Client: The target is secreted effector protein pipB2, from Isosphaeraceae.

Target sequence: MTDKKPSPPGQRVDWRGADLRGVSLAGVSLENADLRAADLSNANLSSINLRYADLRGATLNGANLQNANLYGAKMQGVEAFQADLRGANLQMANLGGAYLEGAMMPAPAAKLGLKSPDPLETAQRKAKEALAEKGKPKGLEFGG

Starting binder: DDIEITDELIEFVKEFAEKSGDKALQRVAKRLAAKQEAGELDSEEAQQLLYQFIYKMISFIQEVLN

Here is the predicted structure of the unmutated complex.
Amino acid sequence: MTDKKPSPPGQRVDWRGADLRGVSLAGVSLENADLRAADLSNANLSSINLRYADLRGATLNGANLQNANLYGAKMQGVEAFQADLRGANLQMANLGGAYLEGAMMPAPAAKLGLKSPDPLETAQRKAKEALAEKGKPKGLEFGG
Amino acid sequence: DDIEITDELIEFVKEFAEKSGDKALQRVAKRLAAKQEAGELDSEEAQQLLYQFIYKMISFIQEVLN
């Protein structure tokens, strides 16, 4: 059975803003959970199932997320200072604005794209394109 | 799994960080350059710095091209 469908509404754990510092949820399933703004600092989340969970604005500082399943998780703005994400599945996760200083990250191969024969070269090319766009005011081009 | 960290990659990392104007990227690039000078580019620490750089670089790309 493939797990292609988003979780049904109405069966989500709702722990928005919860104080979960130092708890152990190792191996627990919190698929589709709403954990926005939850404080999971120093929690043991090893092997936790957080597929499609909403972690926007959550705090994961110092948390153990080794081998966690974060496929499709919304992680915009998470604080993950010194979090351990080795072995975690971050495919399809959104890390926009995340704070990752000191974190131990899984290899980014899936994030670099699976269909490119050289995903790092593809990312470098896109980075150069982004730098060229940043050098221009939006809607204005000097000299032209 | 591991990305081979070549001198050419380090030069790219330093140039991107500088041109991006992003202080977090510049800090990571500086630490990677220090690993290069120490001959430690095949260390676990260098790999982790590169991973953090790549995740932040992807975020920069998305912000600018979005």
């Amino acid at each position: 059975m493939t797990d292609k469908k988003p979780s049904p509404p109405g069966q989500r754990v709702d722990w928005r803003g919860a104080d979960l510092r130092g708890v152990s949820l190792a191996g627990v399933s919190l698929e589709n959970a709403d954990l926005r703004a939850a404080d999971l600092s120093n929690a043991n989340l090893s092997s936790i199932n957080l597929r499609y969970a909403d972690l926007r604005g959550a705090t994961l500082n110092g948390a153990n997320l080794q081998n966690a399943n974060l496929y499709g998780a919304k992680m915009q703005g998470v604080e993950a200072f010194q979090a351990d994400l080795r072995g975690a599945n971050l495919q399809m996760a959104n890390l926009g604005g995340a704070y990752l200083e000191g974190a131990m990250m899984p290899a980014p191969a899936a994030k670099l794209g699976l269909k490119s024969p050289d995903p790092l070269e593809t990312a470098q090319r896109k980075a150069k394109e982004a730098l060229a766009e940043k050098g221009k005011p939006k809607g204005l081009e000097f000299g032209g | 799994d591991d990305i081979e960290i070549t001198d050419e990659l380090i030069e790219f990392v330093k140039e991107f960080a500088e041109k991006s104007g992003d202080k977090a990227l510049q800090r990571v690039a500086k630490r990677l350059a220090a690993k290069q000078e120490a001959g430690e580019l095949d260390s676990e620490e260098a790999q982790q710095l590169l991973y953090q750089f790549i995740y932040k670089m992807i975020s920069f790309i998305q912000e600018v091209l979005n």

Consultant: Every structure here, and every gain, loss or unchanged result, is a computational estimate rather than a measurement.

Client: Where does the first trial, changing the binder's arginine 27 to histidine, tyrosine 51 to histidine, serine 59 to alanine and leucine 65 to isoleucine, stand relative to the start?

Consultant: Behind it in predicted binding, so the start remains the running best. Originally, Arg27 forms a salt bridge with target Glu101, and Tyr51 lies against target Met105 through Pro108. Smaller, mostly uncharged histidines may weaken both interactions, but the variant cannot be placed reliably.

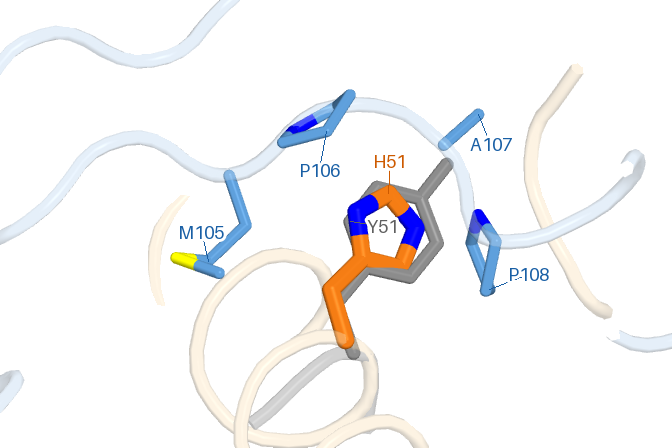
Tyrosine 51 to histidine beside target Met105 through Pro108, with the old side chain gray, the new orange and target residues blue. Each close-up shows one of several predicted models, with close polar atoms joined by dashes; only those that persist from model to model count as bonds in the text.

Client: Is binding lost with alanine 24 to leucine and leucine 65 to methionine?

Consultant: No, it's predicted to be roughly preserved, and neither is kept. Leu24 reaches target Gly97 and Tyr99, while Met65 retains target Ala130 and Glu133 but loses Glu129. Gains and losses may cancel.

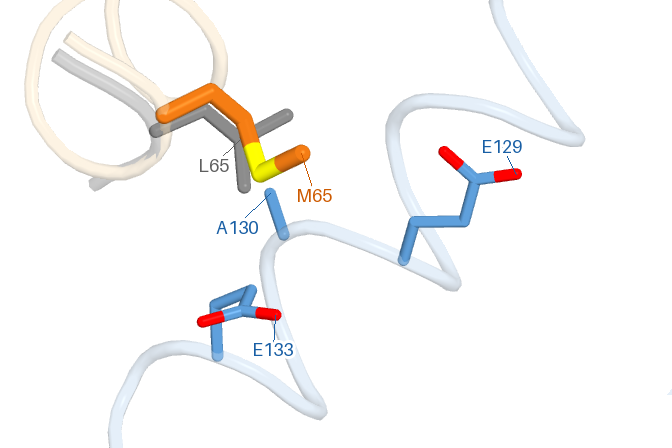
Leucine 65 to methionine near target Glu129, Ala130 and Glu133, with the old binder overlaid on the new pose.

Client: Are glutamine 48 to tryptophan and phenylalanine 60 to arginine likely to strengthen binding?

Consultant: No, they probably weaken it greatly. Gln48 hydrogen-bonds to the target's Met105 backbone, and Phe60 covers target Ala130, Leu131 and Lys134. The new arrangement is uncertain, but tryptophan may forfeit that bond, and arginine would bring positive charge near a lysine.

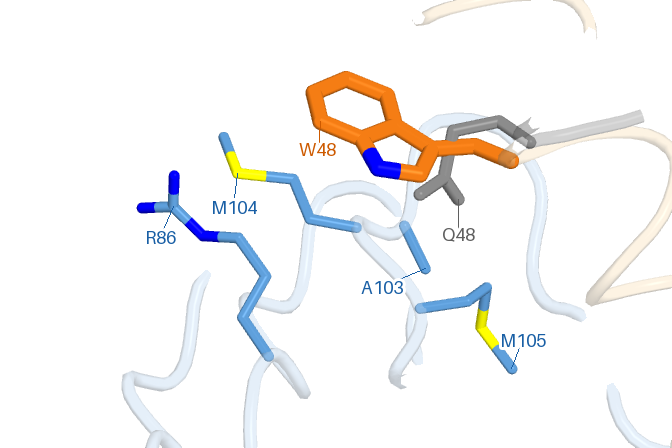
Glutamine 48 to tryptophan beside target Arg86, Met104 and Met105.

Client: How would binding shift with aspartate 1 to leucine and glutamine 52 to leucine?

Consultant: It would likely weaken. Binder position 1 only grazes target Ala107 either way. Leu52 meets target Leu100 but gives up glutamine's hydrogen bond to the target's Ala103 backbone, apparently a poor exchange.

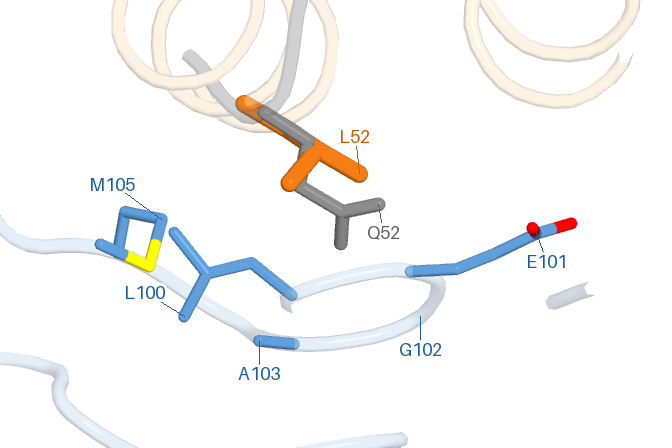
Glutamine 52 to leucine near target Leu100 and Ala103.

Client: Where do phenylalanine 16 to methionine, serine 20 to tyrosine, tyrosine 55 to tryptophan and valine 64 to phenylalanine leave the binder?

Consultant: Behind the running best in predicted binding. Tyr55 nestles among target Leu90, Leu95, Met105 and Pro108 and hydrogen-bonds to the target's Pro106 backbone. Tryptophan may fit poorly there, though without a dependable structure any of these substitutions could be responsible.

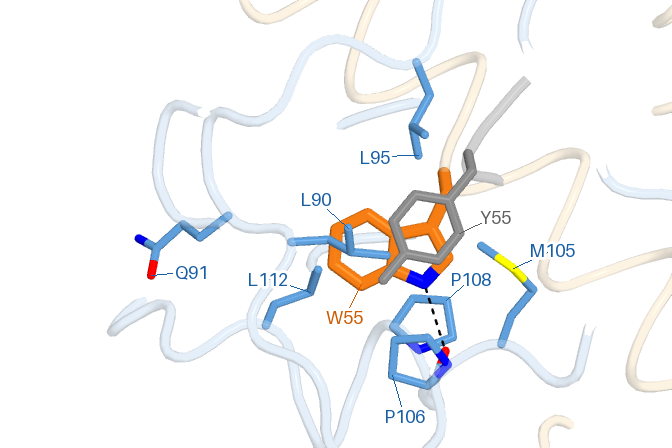
Tyrosine 55 to tryptophan among target Leu90, Leu95, Met105 and Pro108.

Client: Is binding lost with leucine 9 to tyrosine, phenylalanine 12 to methionine, lysine 19 to glutamate and leucine 65 to phenylalanine?

Consultant: Yes, predicted binding declines sharply. The original residues line the target's helical stretch from Leu120 to Glu133. Swapping leucines for aromatic rings might crowd that surface, but the new contacts are unresolved.

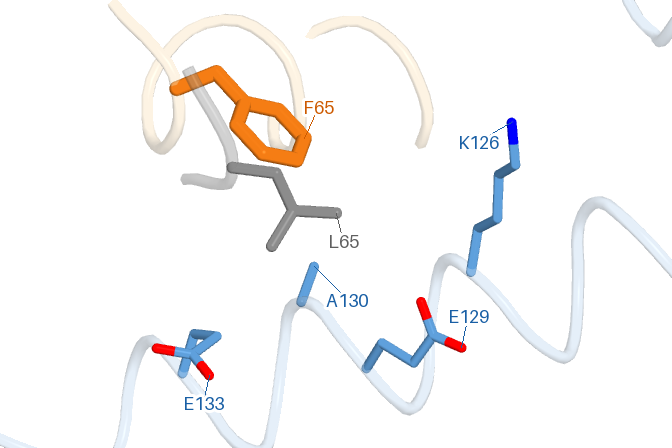
Leucine 65 to phenylalanine near target Glu129, Ala130 and Glu133, overlaid on the earlier pose.

Client: Are phenylalanine 16 to valine and lysine 56 to leucine likely to strengthen binding?

Consultant: Yes, a large gain is predicted, making this the running best. Binder position 56 trades a salt bridge with target Glu101 for hydrophobic contact with target Leu95 and Leu100. Binder Ala24 and Arg27 also engage the target loop from Gly97 to Tyr99. Val16 largely withdraws from target Ala127 and Leu131, so burying Leu56 seems the likelier cause, although neither substitution is tried alone.

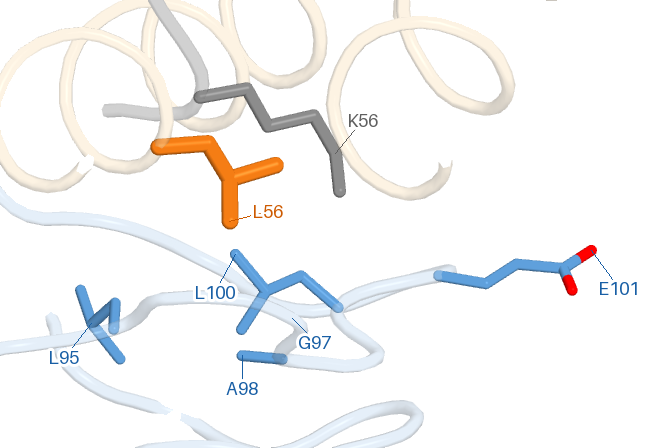
Lysine 56 to leucine beside target Leu95, Leu100 and Glu101.

Client: How would binding shift with phenylalanine 12 to leucine, glutamate 44 to glycine and glutamine 52 to leucine?

Consultant: It would likely weaken greatly. In the running best, Gln52 hydrogen-bonds to the target backbone at Leu100 and Ala103, which leucine's side chain cannot do. Glycine may also loosen the binder's third helix. With no trustworthy placement, both are inferences.

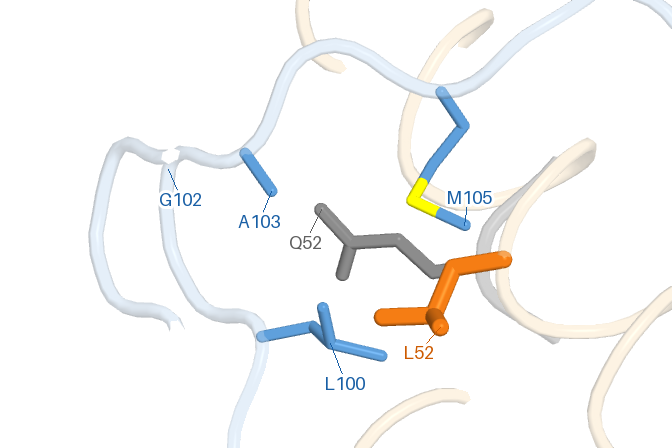
Glutamine 52 to leucine beside target Leu100, Ala103 and Met105.

Client: Where does a variant with phenylalanine 12 to tyrosine, alanine 24 to asparagine, glutamine 48 to valine and glutamine 52 to methionine stand?

Consultant: Far behind the running best, as modelled. Phe12 rests against target Gln124 and Lys128, and Ala24 against target Gly97. The new geometry is unclear, but neither valine nor methionine can reproduce the glutamines' hydrogen bonds to the target backbone, a plausible cost.

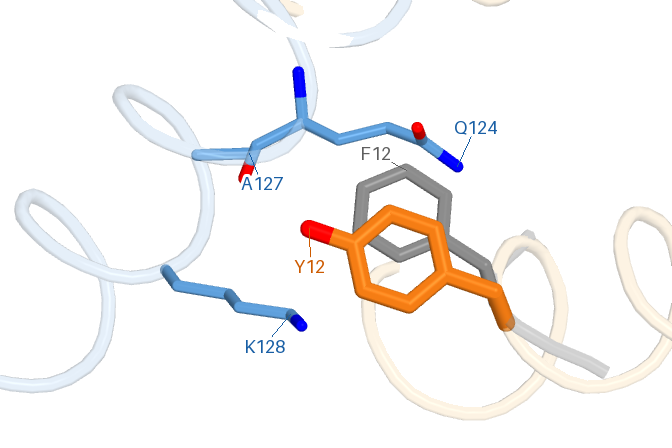
Phenylalanine 12 to tyrosine near target Gln124 and Lys128, overlaid on the earlier pose.

Client: Is binding lost with phenylalanine 12 to alanine, glutamate 44 to arginine and tyrosine 55 to lysine?

Consultant: Yes, computed binding falls steeply. No reliable complex emerges, but alanine removes the ring lying on target Gln124 and Lys128, and Lys55 would put a charge among target Leu90, Leu95 and Met105. Burying an unpaired charge is usually costly.

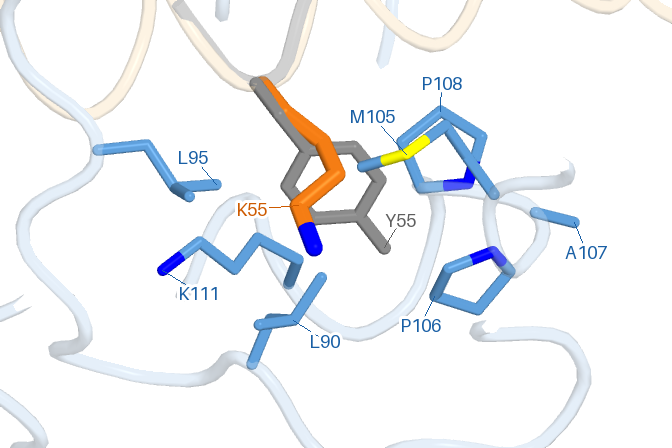
Tyrosine 55 to lysine among target Leu90, Leu95 and Met105, overlaid on the earlier pose.

Client: Are lysine 19 to glutamate, tyrosine 51 to tryptophan and glutamine 62 to histidine likely to strengthen binding?

Consultant: Yes, a gain is expected, and all three join the running best. Trp51 covers target Met105 through Pro108 as tyrosine does, Glu19 still meets target Leu131, and His62 only brushes target Met92. A broader ring may suit the prolines, but these nearly unchanged contacts don't explain the gain.

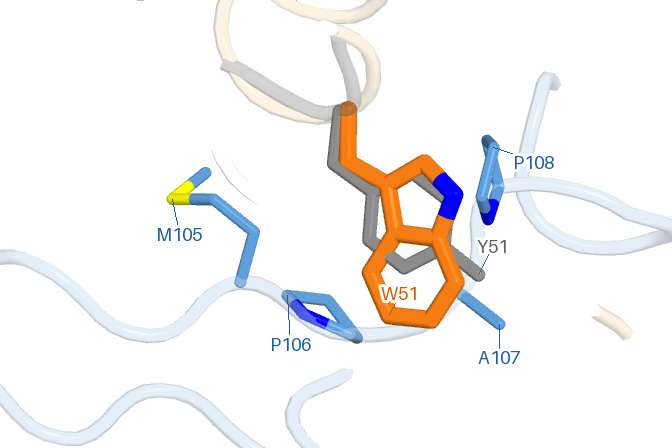
Tyrosine 51 to tryptophan against target Met105 through Pro108.

Client: How would binding shift with aspartate 2 to glutamate, isoleucine 54 to tyrosine, tyrosine 55 to isoleucine and phenylalanine 60 to tyrosine?

Consultant: It would likely weaken severely. Ile55 cannot keep tyrosine's hydrogen bonds to the target backbone at Pro106 and Ala107, and Tyr54 may crowd target Pro108 and Leu112. How this variant sits remains uncertain.

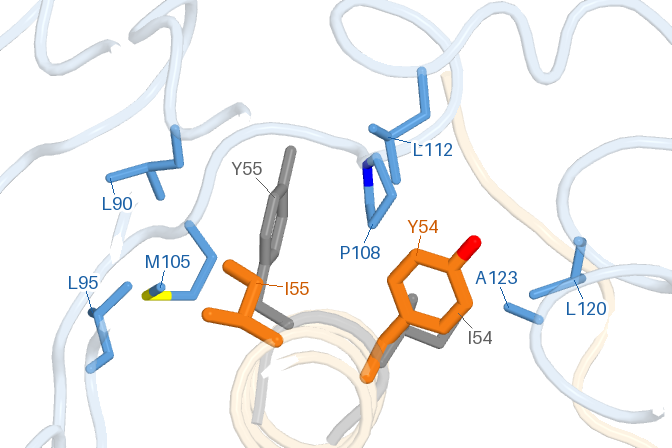
Tyrosine 55 to isoleucine and isoleucine 54 to tyrosine near target Leu95, Pro108 and Leu112.

Client: Where do glutamine 52 to arginine, serine 59 to asparagine, phenylalanine 60 to tyrosine and valine 64 to tyrosine place the binder?

Consultant: Far behind the running best in predicted binding. Gln52 and Ser59 hydrogen-bond to the target loop's backbone, while Phe60 and Val64 meet target Ala130 and Lys134. Every replacement is larger, suggesting crowding, though no dependable structure confirms it.

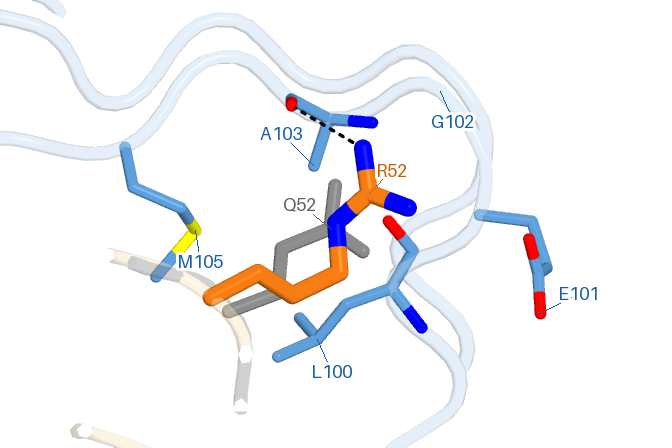
Glutamine 52 to arginine near target Leu100, Ala103 and Met105.

Client: Is binding lost with tryptophan 51 to leucine and isoleucine 58 to tyrosine?

Consultant: Yes, it's predicted to decline. Leu51 keeps target Met105 and Pro108 but loses Pro106 and Ala107. Tyr58 retains target Leu112 and adds Leu114, while binder Ile54 loses target Pro108. Reduced coverage of the proline-rich stretch may outweigh the added contact.

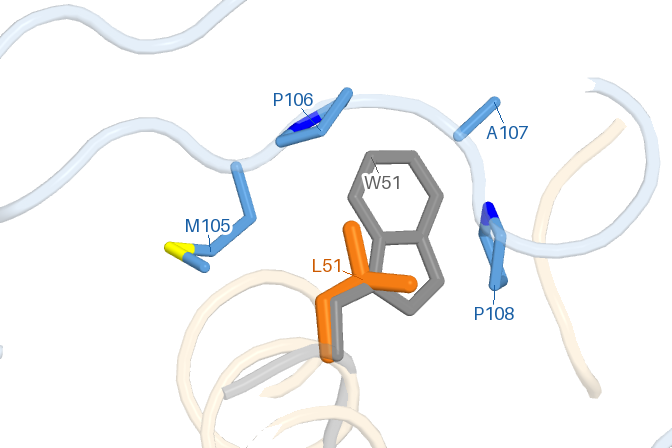
Tryptophan 51 to leucine against target Met105 through Pro108.

Client: Are valine 16 to phenylalanine, glutamate 37 to alanine, leucine 49 to isoleucine and isoleucine 61 to threonine likely to strengthen binding?

Consultant: Yes, modelled binding improves, and this becomes the running best. Phe16 regains target Ala127 and Leu131, and Thr61 adds target Ala130 to Lys126 and Ala127. Binder Glu63 gains a hydrogen bond to target Asn94, while Ala37 and Ile49 make no lasting target contact. Fuller packing along the target helix may help, but no substitution is isolated.

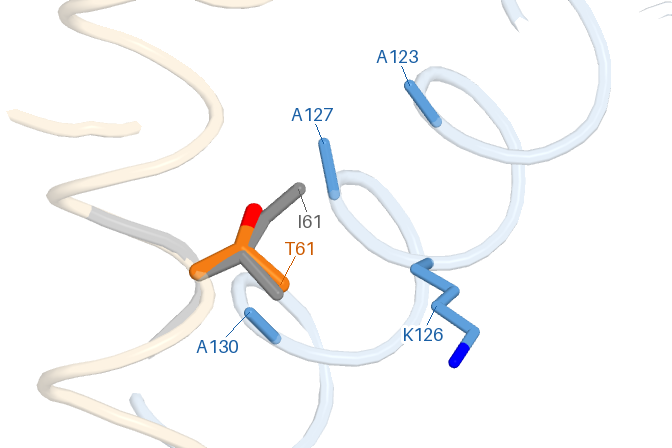
Isoleucine 61 to threonine beside target Lys126, Ala127 and Ala130.

Client: How would binding shift with arginine 27 to lysine and arginine 31 to glutamate?

Consultant: It would likely weaken greatly. Lys27 keeps the charge but loses arginine's hydrogen bond to the target's Ala98 backbone and its contact with target Tyr99. Glu31 puts negative charge beside target Glu101, so repulsion may compound the loss.

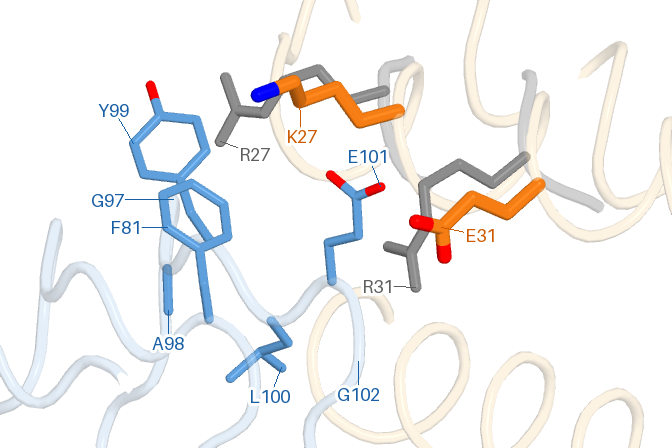
Arginine 27 to lysine and arginine 31 to glutamate near target Ala98, Tyr99 and Glu101.

Client: Which design is best overall?

Consultant: The one from trial 15, predicted to bind far better than the start. It carries forward Glu19, Ala37, Ile49, Trp51, Leu56, Thr61 and His62, with Phe16 restored.

Final binder: DDIEITDELIEFVKEFAEESGDKALQRVAKRLAAKQAAGELDSEEAQQILWQFIYLMISFTHEVLN

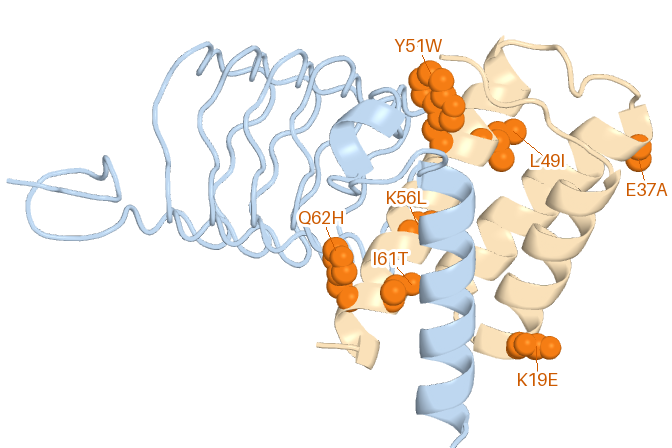
The final complex, with the target pale blue, the binder pale orange and side chains differing from the start as orange spheres.

Client: What does this target want from a binder?

Consultant: The predictions favor a third helix that engages both the target's loop and its helical stretch, though grouped substitutions leave individual preferences tentative. Facing the loop, they favor a broad aromatic at binder position 51, tyrosine at 55 and leucine at 56, with Gln48, Gln52, Ser59 and the second helix's Arg27 hydrogen-bonding to the target backbone. Facing the target helix, they favor phenylalanines at binder positions 12, 16 and 60, with compact residues at 61 and 64. They disfavor removing those hydrogen bonds, adding charge at 55 or 60, enlarging several closely packed side chains together, and placing an acid beside target Glu101.